# A nanobody at the surface of CheY

The target was the chemotaxis protein CheY from Skermanella: MYGAAEWEELMTEGCKILIVEDQMLIAMDLERLIEGMEYQVCGLARTRAEAIRLAEEHRPDLVVMDVRLADGGDGIAVAREMRQRFNIGALMISGQIDAAQAEQAQAEIFLRKPFEARQLRRAIADALRLRQSHPDPE

The starting binder was a 117-residue nanobody: EVQLVESGGGLVQPGGSLRLSCVGSGRISDAYGLGWYRQAPGQEPEFLARIFELGSTLYADSVKGRFTISRDLAKSTVYLQMDYLKPEDTAVYYCNAEFWDEPEDAWGQGTQVTVSS

Here is the predicted structure of the unmutated complex.
């Protein structure tokens, strides 16, 4: 089923991604992977304040977000703020997430650690398509 | 290794409905996504729908509003309800599962759906 997966990726090519990750080496690894997928990374944020500032400045199409942040902030709360203030969806990355956390974040999908590059590619494409298919209800 | 087996295909008249089932032999509850694709002879495979681990759904535009994906995790089963079927829906329908730590998706062997008078 090669063609179906490649077709999905082409539909989302060129979108801007903000990465929110408190560990800089991991953030840089994510940046390299995501840019290799032909997306534009508009910034790397380690904290809630940085994430909000960069989202306001660059208006990314998607935020790729770790659940835990450096300033003790909850990535769940940041994801919710991105949706509510900027109408920006989030792909949550975590070792674990439960239904209550997903509901609080208004997250529709998440990516479990550890993952392969192809899972990240699929998840980003799906997250971008979900925004196109399910406009902000409020 | 997860094995997927589709069932419920068959011959149906235009405007009819059909419900496909896909039973997994292992844990499907923690898959990244469970999905349905189809392929008509001589055409590229087409993504139809995916249900994610947390329950949200994604549909291809060609089937949105007519097809509904759902699941019963206790039975390790994912479903595709297909309504208002058209001759253009004639294809082999495949179930798909993607896991976080696997190099390849799991695929079923397919079930034929034929929409014809």
């Amino acid at each position: 089923m090669y063609g179906a997966a490649e077709w999905e990726e082409l539909m989302t090519e060129g979108c801007k991604i903000l990465i929110v990750e408190d560990q800089m080496l991991i953030a840089m690894d994510l940046e390299r992977l995501i840019e290799g997928m032909e997306y534009q990374v508009c910034g790397l944020a380690r904290t809630r304040a940085e994430a909000i500032r960069l989202a306001e400045e660059h208006r990314p199409d998607l935020v790729v977000m770790d659940v835990r942040l450096a300033d003790g902030g909850d990535g769940i709360a940041v994801a919710r703020e991105m949706r509510q203030r900027f109408n920006i969806g989030a792909l949550m990355i975590s070792g674990q997430i439960d239904a209550a956390q997903a509901e609080q974040a208004q997250a529709e999908i998440f990516l479990r650690k550890p993952f392969e590059a192809r899972q990240l590619r699929r998840a980003i494409a799906d997250a971008l398509r979900l925004r196109q298919s399910h406009p902000d209800p409020e | 290794e997860v094995q997927l087996v589709e069932s419920g295909g068959g011959l149906v008249q235009p405007g009819g409905s059909l419900r496909l089932s896909c039973v997994g032999s292992g844990r499907i509850s923690d898959a990244y996504g469970l999905g349905w694709y189809r392929q008509a002879p001589g055409q590229e495979p087409e993504f139809l729908a995916r249900i994610f681990e947390l329950g949200s759904t994604l549909y291809a535009d060609s089937v949105k509003g007519r097809f509904t994906i759902s699941r019963d995790l206790a039975k390790s089963t994912v479903y595709l309800q297909m309504d208002y079927l058209k001759p253009e829906d004639t294809a082999v329908y495949y179930c798909n599962a993607e896991f976080w730590d696997e190099p390849e998706d799991a695929w079923g062997q397919g079930t034929q759906v034929t929409v014809s008078s």

The site combined a target strand, I109 to R112, with a helix bearing R118, R122, D126 and L130. The binder's CDR2 loop spanned both, CDR1 met the helix, and an acidic CDR3 faced its arginines. Numbering is sequential along each chain, not by an antibody scheme. All structures and binding outcomes came from computed models, not measurements.

## CDR2 and CDR3 across the site

The first mutant combined E53→R, E98→Y and P103→I. Binder E53 had formed a salt bridge with target R112, E98 had bridged target R118 and R122, and the P103 backbone had hydrogen-bonded to target R118. The mutant ranked lower than the start. In a shifted pose, Y98 bonded to target D126 and I103 met target E116, which probably did not repay the lost salt bridges.

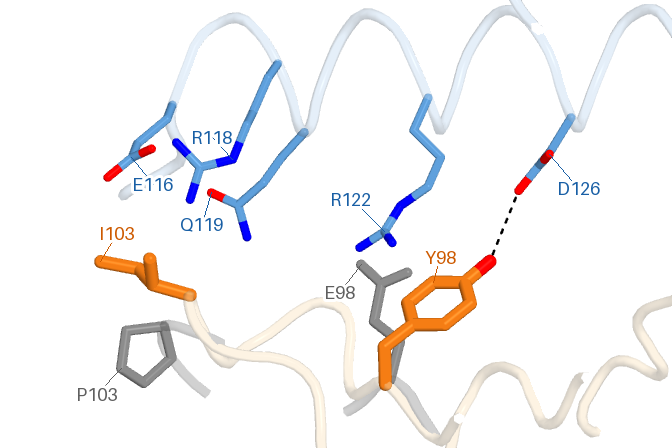
E98→Y and P103→I near target E116, R118, R122 and D126, with the old binder laid onto the new pose (old side chains gray, new orange, target blue). Throughout, dashed lines are the polar contacts of just the one model drawn; a bond that most other predictions lack is treated as absent in the text.

Next came F52→K, S56→G and N96→G. Binder F52 had rested against target I109, D126 and L130, S56 had bonded to the target's E108 backbone, and N96 had grazed target R122. Binding was predicted to be far weaker. No reliable pose emerged, though lysine plausibly suited the ring's largely hydrophobic patch poorly.

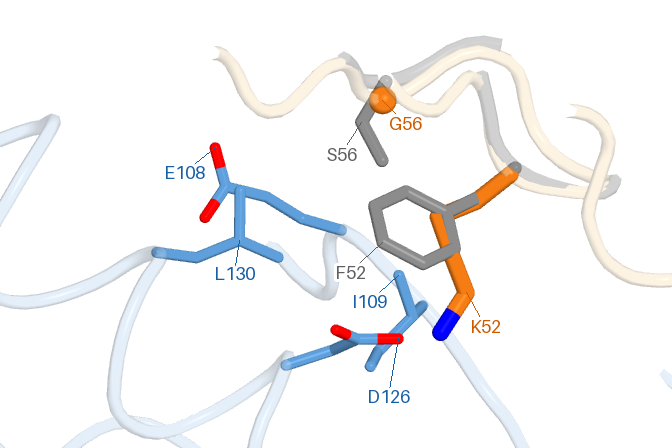
F52→K and S56→G laid onto the earlier pose, beside target E108, I109, D126 and L130.

L58→T, P103→Q and E104→N changed a leucine lying on target D126, R129 and L130, and two residues whose backbones bonded to target R118. The swaps were predicted to be very damaging. The binder's placement was too uncertain to show why.

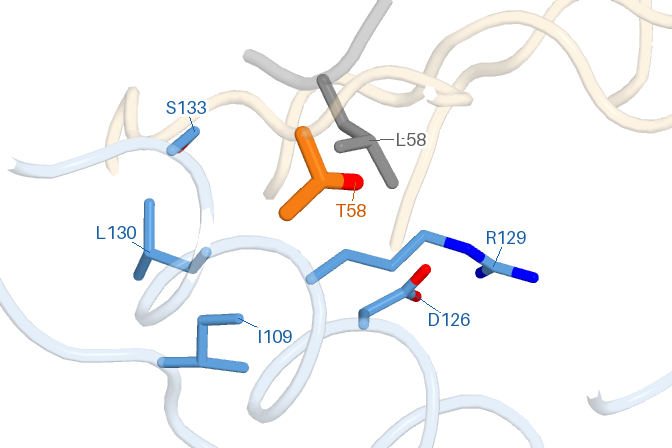
L58→T beside target D126, R129 and L130.

## Binder positions 56 and 57

S56→K, T57→W and E102→D altered residues that had hydrogen-bonded to target E108, H134, and both R118 and Q119, respectively. This mutant was predicted to bind more tightly and became the current lead. K56 paired with target E108 and bonded to the target's A107 backbone, despite the like charge of target R83 nearby. W57 leaned on target H134, while D102 only brushed target R118. The new charge pair may have helped, but no swap was tested alone.

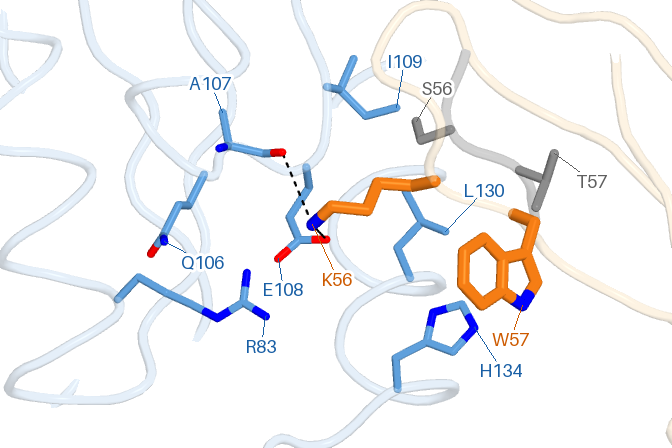
S56→K and T57→W among target R83, A107, E108 and H134.

W57→R and E98→Y replaced the ring on target H134 and the acid paired with target R122. They were predicted to weaken binding. R57 scarcely reached target L130, and Y98 lay against target R122, where packing was probably a poor substitute for charge pairing.

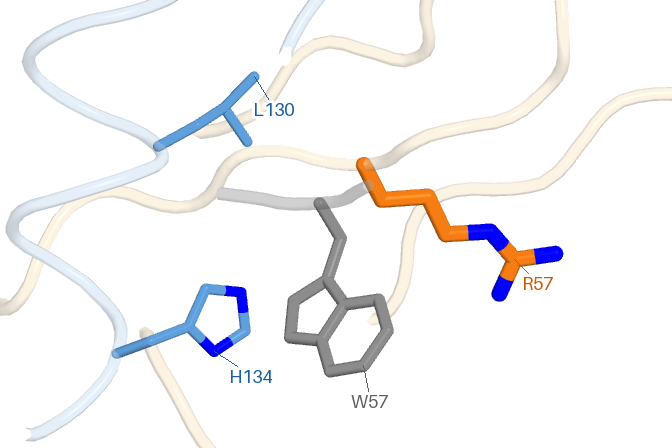
W57→R near target L130 and H134.

## Around binder position 52

F52→Y changed the ring on target I109, D126 and L130, alongside Y59→L at a position without steady contact. The pair ranked higher and was carried forward. Y52 kept the packing and added a hydrogen bond to target D126, while L59 found no lasting partner. The patch apparently accepted either ring, and the gain could not be assigned to one swap.

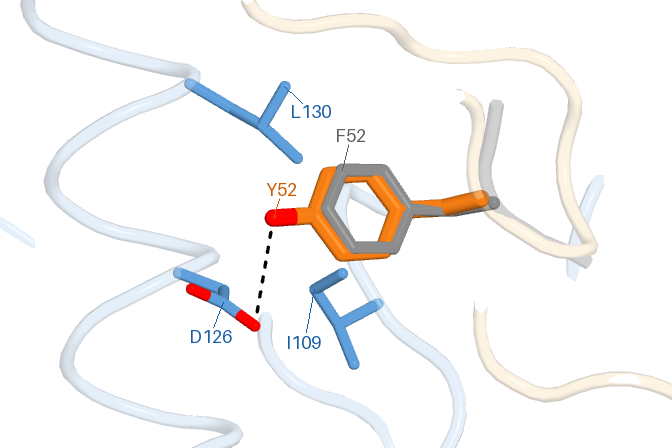
F52→Y against target I109, D126 and L130.

Another mutant carried R50→Q, Y52→E and E104→G. Binder R50 had paired with target E8, Y52 had covered target I109, D126 and L130, and E104 by then had no stable contact. Predicted binding fell sharply, and no dependable pose was found. Removing a positive charge while placing an acid near target D126 may have caused repulsion.

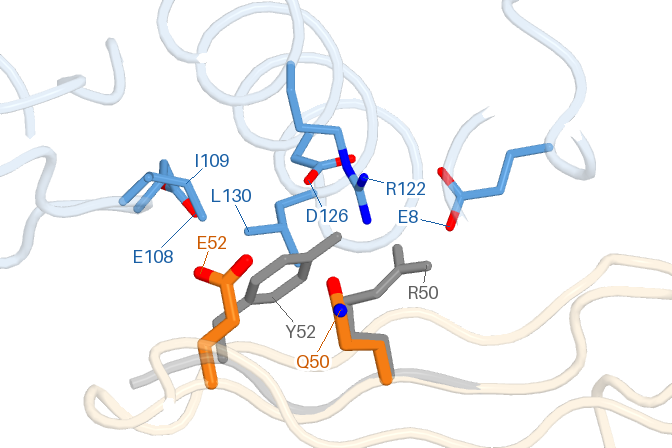
Y52→E and R50→Q laid onto the earlier pose, near target E8, I109, D126 and L130.

G33→A, Y52→F and P103→D followed. Binder G33 had lacked a steady partner, Y52 had bonded to target D126, and P103 had skimmed target Y2 and R118. The combination was predicted to be advantageous and became the current lead. F52 retained the packing, so the hydroxyl appeared dispensable. Neither A33 nor D103 held the target, but binder R50 gained a salt bridge to target D126 and binder D102 gained one to target R118, suggesting an indirect benefit.

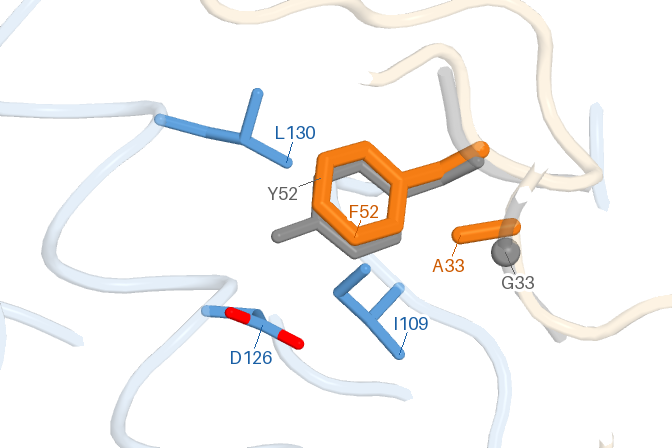
Y52→F and G33→A with target I109, D126 and L130.

## Along the target helix

Y32→W, R50→Y and F99→R came together. Binder Y32 had touched target I109 and R122 and bonded to target D126, R50 had bridged target E8 and D126, and the F99 backbone had bonded to target R122. The mutant ranked far lower. The pose moved, and although W32 kept the bond and reached further along the target strand, Y50 and R99 made little or no contact. Losing the salt bridges of R50 was a likely cost.

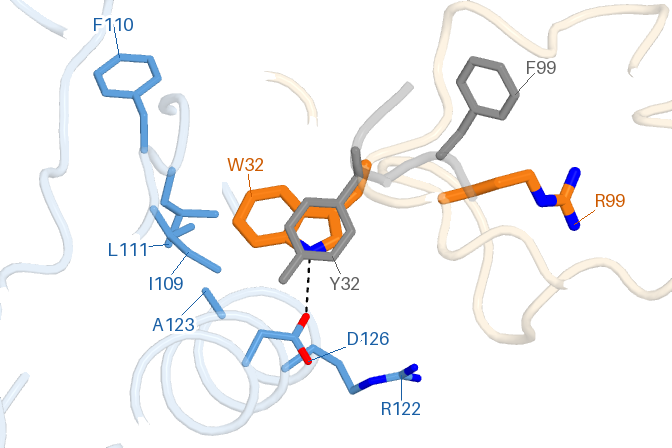
Y32→W and F99→R near target I109, F110, L111, R122 and D126.

L58→G, E98→Q and F99→Y changed the leucine on target R129 and L130 and two partners of target R122. Weaker binding was predicted. Y99 preserved the backbone bond, but G58 hardly met the target and Q98 lost the salt bridge. Either loss could have mattered.

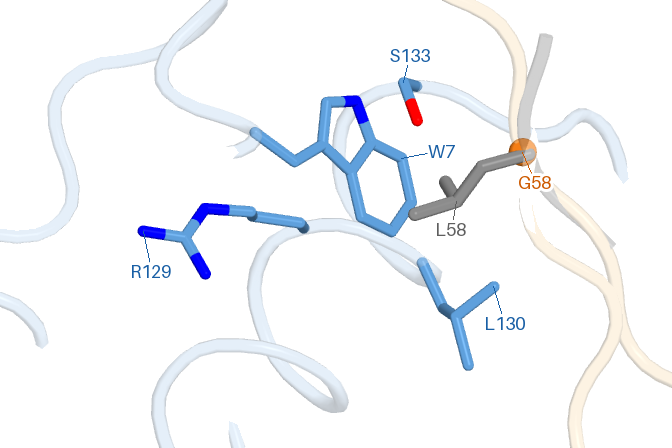
L58→G with target W7, R129, L130 and S133.

E53→V, L58→Y and D102→S replaced that same leucine and the acids paired with target R112, R118 and R122. This set was predicted to weaken binding greatly. Y58 added hydrogen bonds to target E8 and D126, yet V53 and S102 gave up their salt bridges, which probably outweighed them.

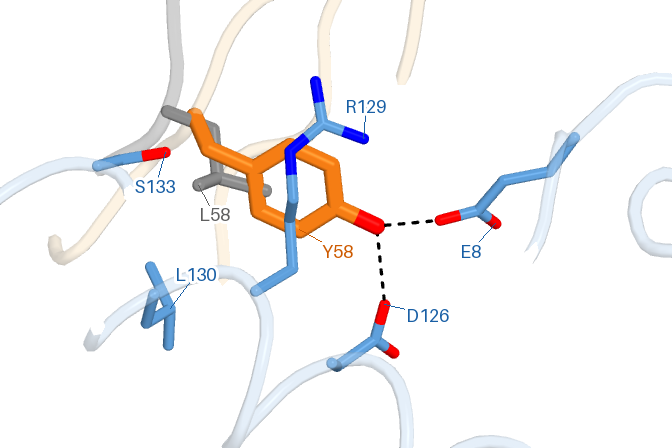
L58→Y beside target E8, D126, R129 and L130.

Y32→E and F99→G altered the tyrosine bonded to target D126 and the residue whose backbone held target R122. The mutant ranked far below the current lead and had no trustworthy pose. Glutamate may have repelled target D126, and glycine may have loosened CDR3.

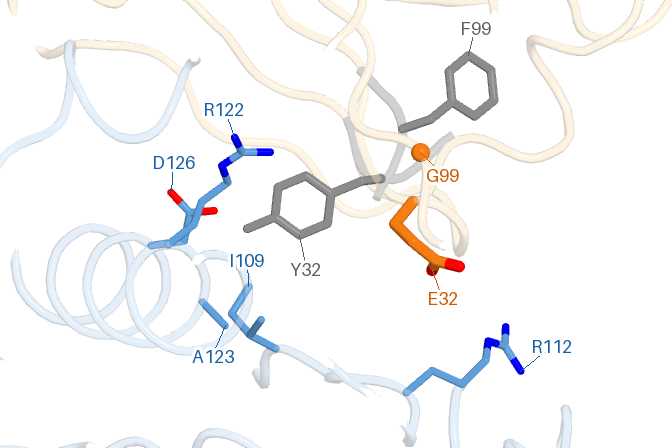
Y32→E and F99→G laid onto the earlier pose, near target I109, R122 and D126.

## Opposite the target's arginines

F52→G and E53→Q exchanged the ring on target I109, D126 and L130 and the acid facing target R112. Much weaker binding was predicted. Neither new residue kept a steady contact, presumably because glycine could not fill the ring's space and glutamine lacked the charge.

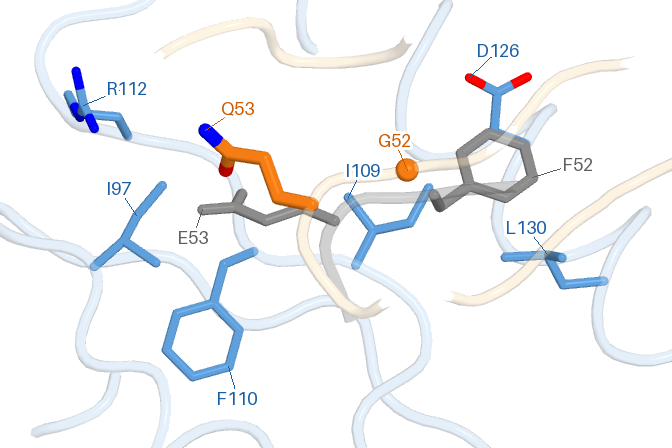
E53→Q and F52→G with target I109, R112, D126 and L130.

E53→F, K56→M and D102→N neutralized the partners of target R112, E108, and both R118 and R122. They were predicted to be highly damaging. The binder shifted, setting F53 on target I97 and M56 on target E108 and L130, while N102 bonded to target E116, R118 and Q119. These contacts apparently could not replace the charge pairs.

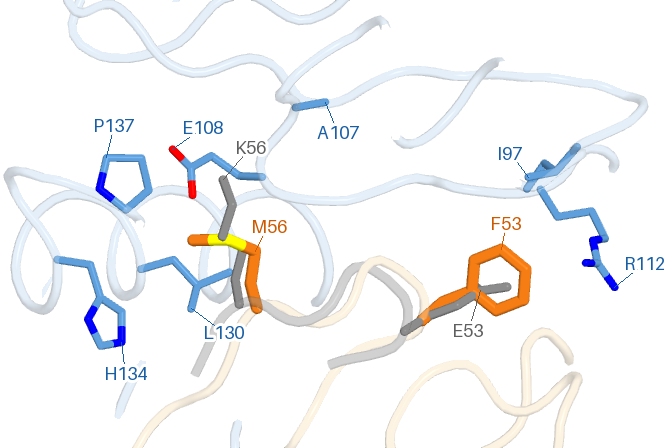
K56→M and E53→F near target I97, E108, R112 and L130.

Y32→F, E98→D and D102→E changed the tyrosine bonded to target D126 and both acids at target R122, of which D102 also bridged target R118. The result ranked far lower. In an altered pose, F32 lost the hydrogen bond, D98 bridged both arginines, and E102 made only a backbone bond to target R118. Preserving charge was not enough, perhaps because reach or the hydroxyl also mattered.

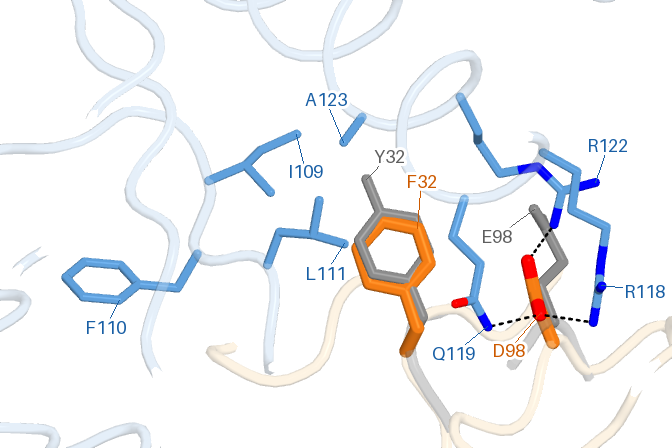
Y32→F and E98→D near target L111, R118, Q119 and R122, with the old binder laid onto the new pose.

Y32→F was then paired with D102→N, again changing the partners of target D126, R118 and R122. This mutant was predicted to bind far more weakly. F32 touched only target I109, and N102 merely grazed target R118 and Q119. The missing hydroxyl and missing charge were both plausible causes.

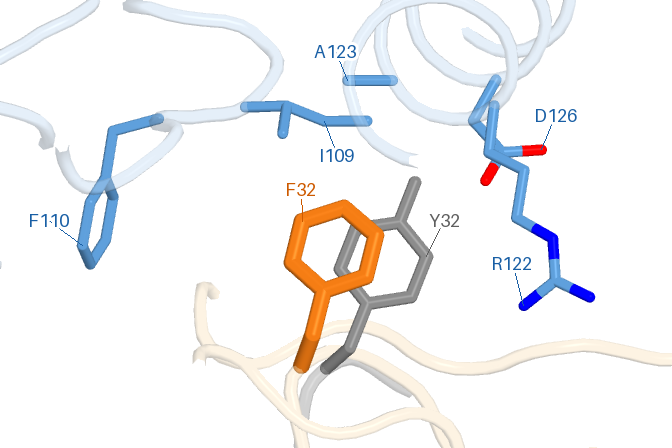
Y32→F beside target I109, R122 and D126.

W57→F and E98→W replaced a ring that by then only skimmed target L130, S133 and E138, and an acid paired with target R122. A large loss of binding was predicted. F57 settled on target H134 and W98 on target Q119 and R122, while binder F99 lost its backbone bond. A bulky neutral group probably fitted poorly in the acid's place.

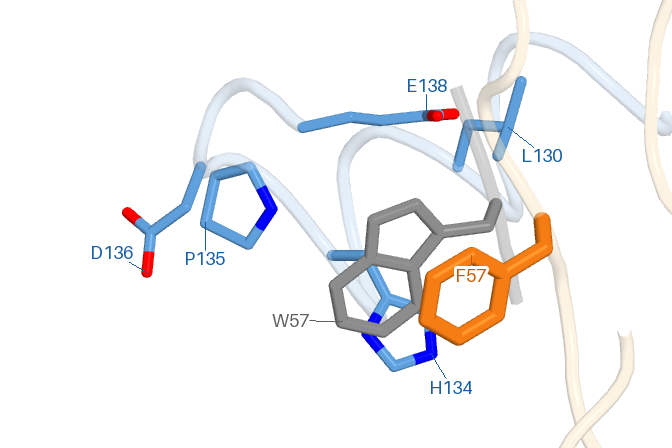
W57→F near target L130, H134 and E138.

## The whole interface

The best design carried G33→A, S56→K, T57→W, Y59→L, E102→D and P103→D. It ranked far higher than the start, with a confidently modelled interface.

Its sequence was: EVQLVESGGGLVQPGGSLRLSCVGSGRISDAYALGWYRQAPGQEPEFLARIFELGKWLLADSVKGRFTISRDLAKSTVYLQMDYLKPEDTAVYYCNAEFWDDDEDAWGQGTQVTVSS

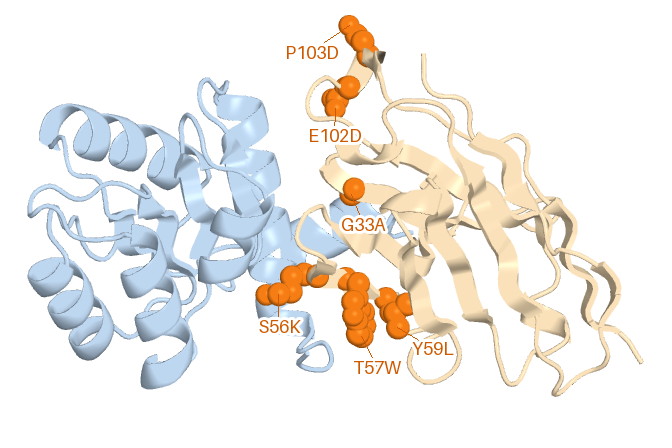
The final complex, with the target pale blue, the binder pale orange and side chains differing from the start as orange spheres.

## What CheY wanted from a binder

The predictions favored a hydrophobic center flanked by matched charges, although grouped swaps left each position's role an inference. In the center, an aromatic ring at binder position 52 covered target I109 and L130, supported by binder L54, L58 and W100. Binder Y32 offered a hydrogen bond to target D126.

Around them, the models preferred binder R50 opposite target E8 and D126, K56 opposite target E108, E53 opposite target R112, E98 opposite target R122, and D102 opposite target R118 and R122. They disfavored mutants that put charge at binder positions 32 or 52, cut packing side chains to glycine, or traded salt bridges for neutral contacts.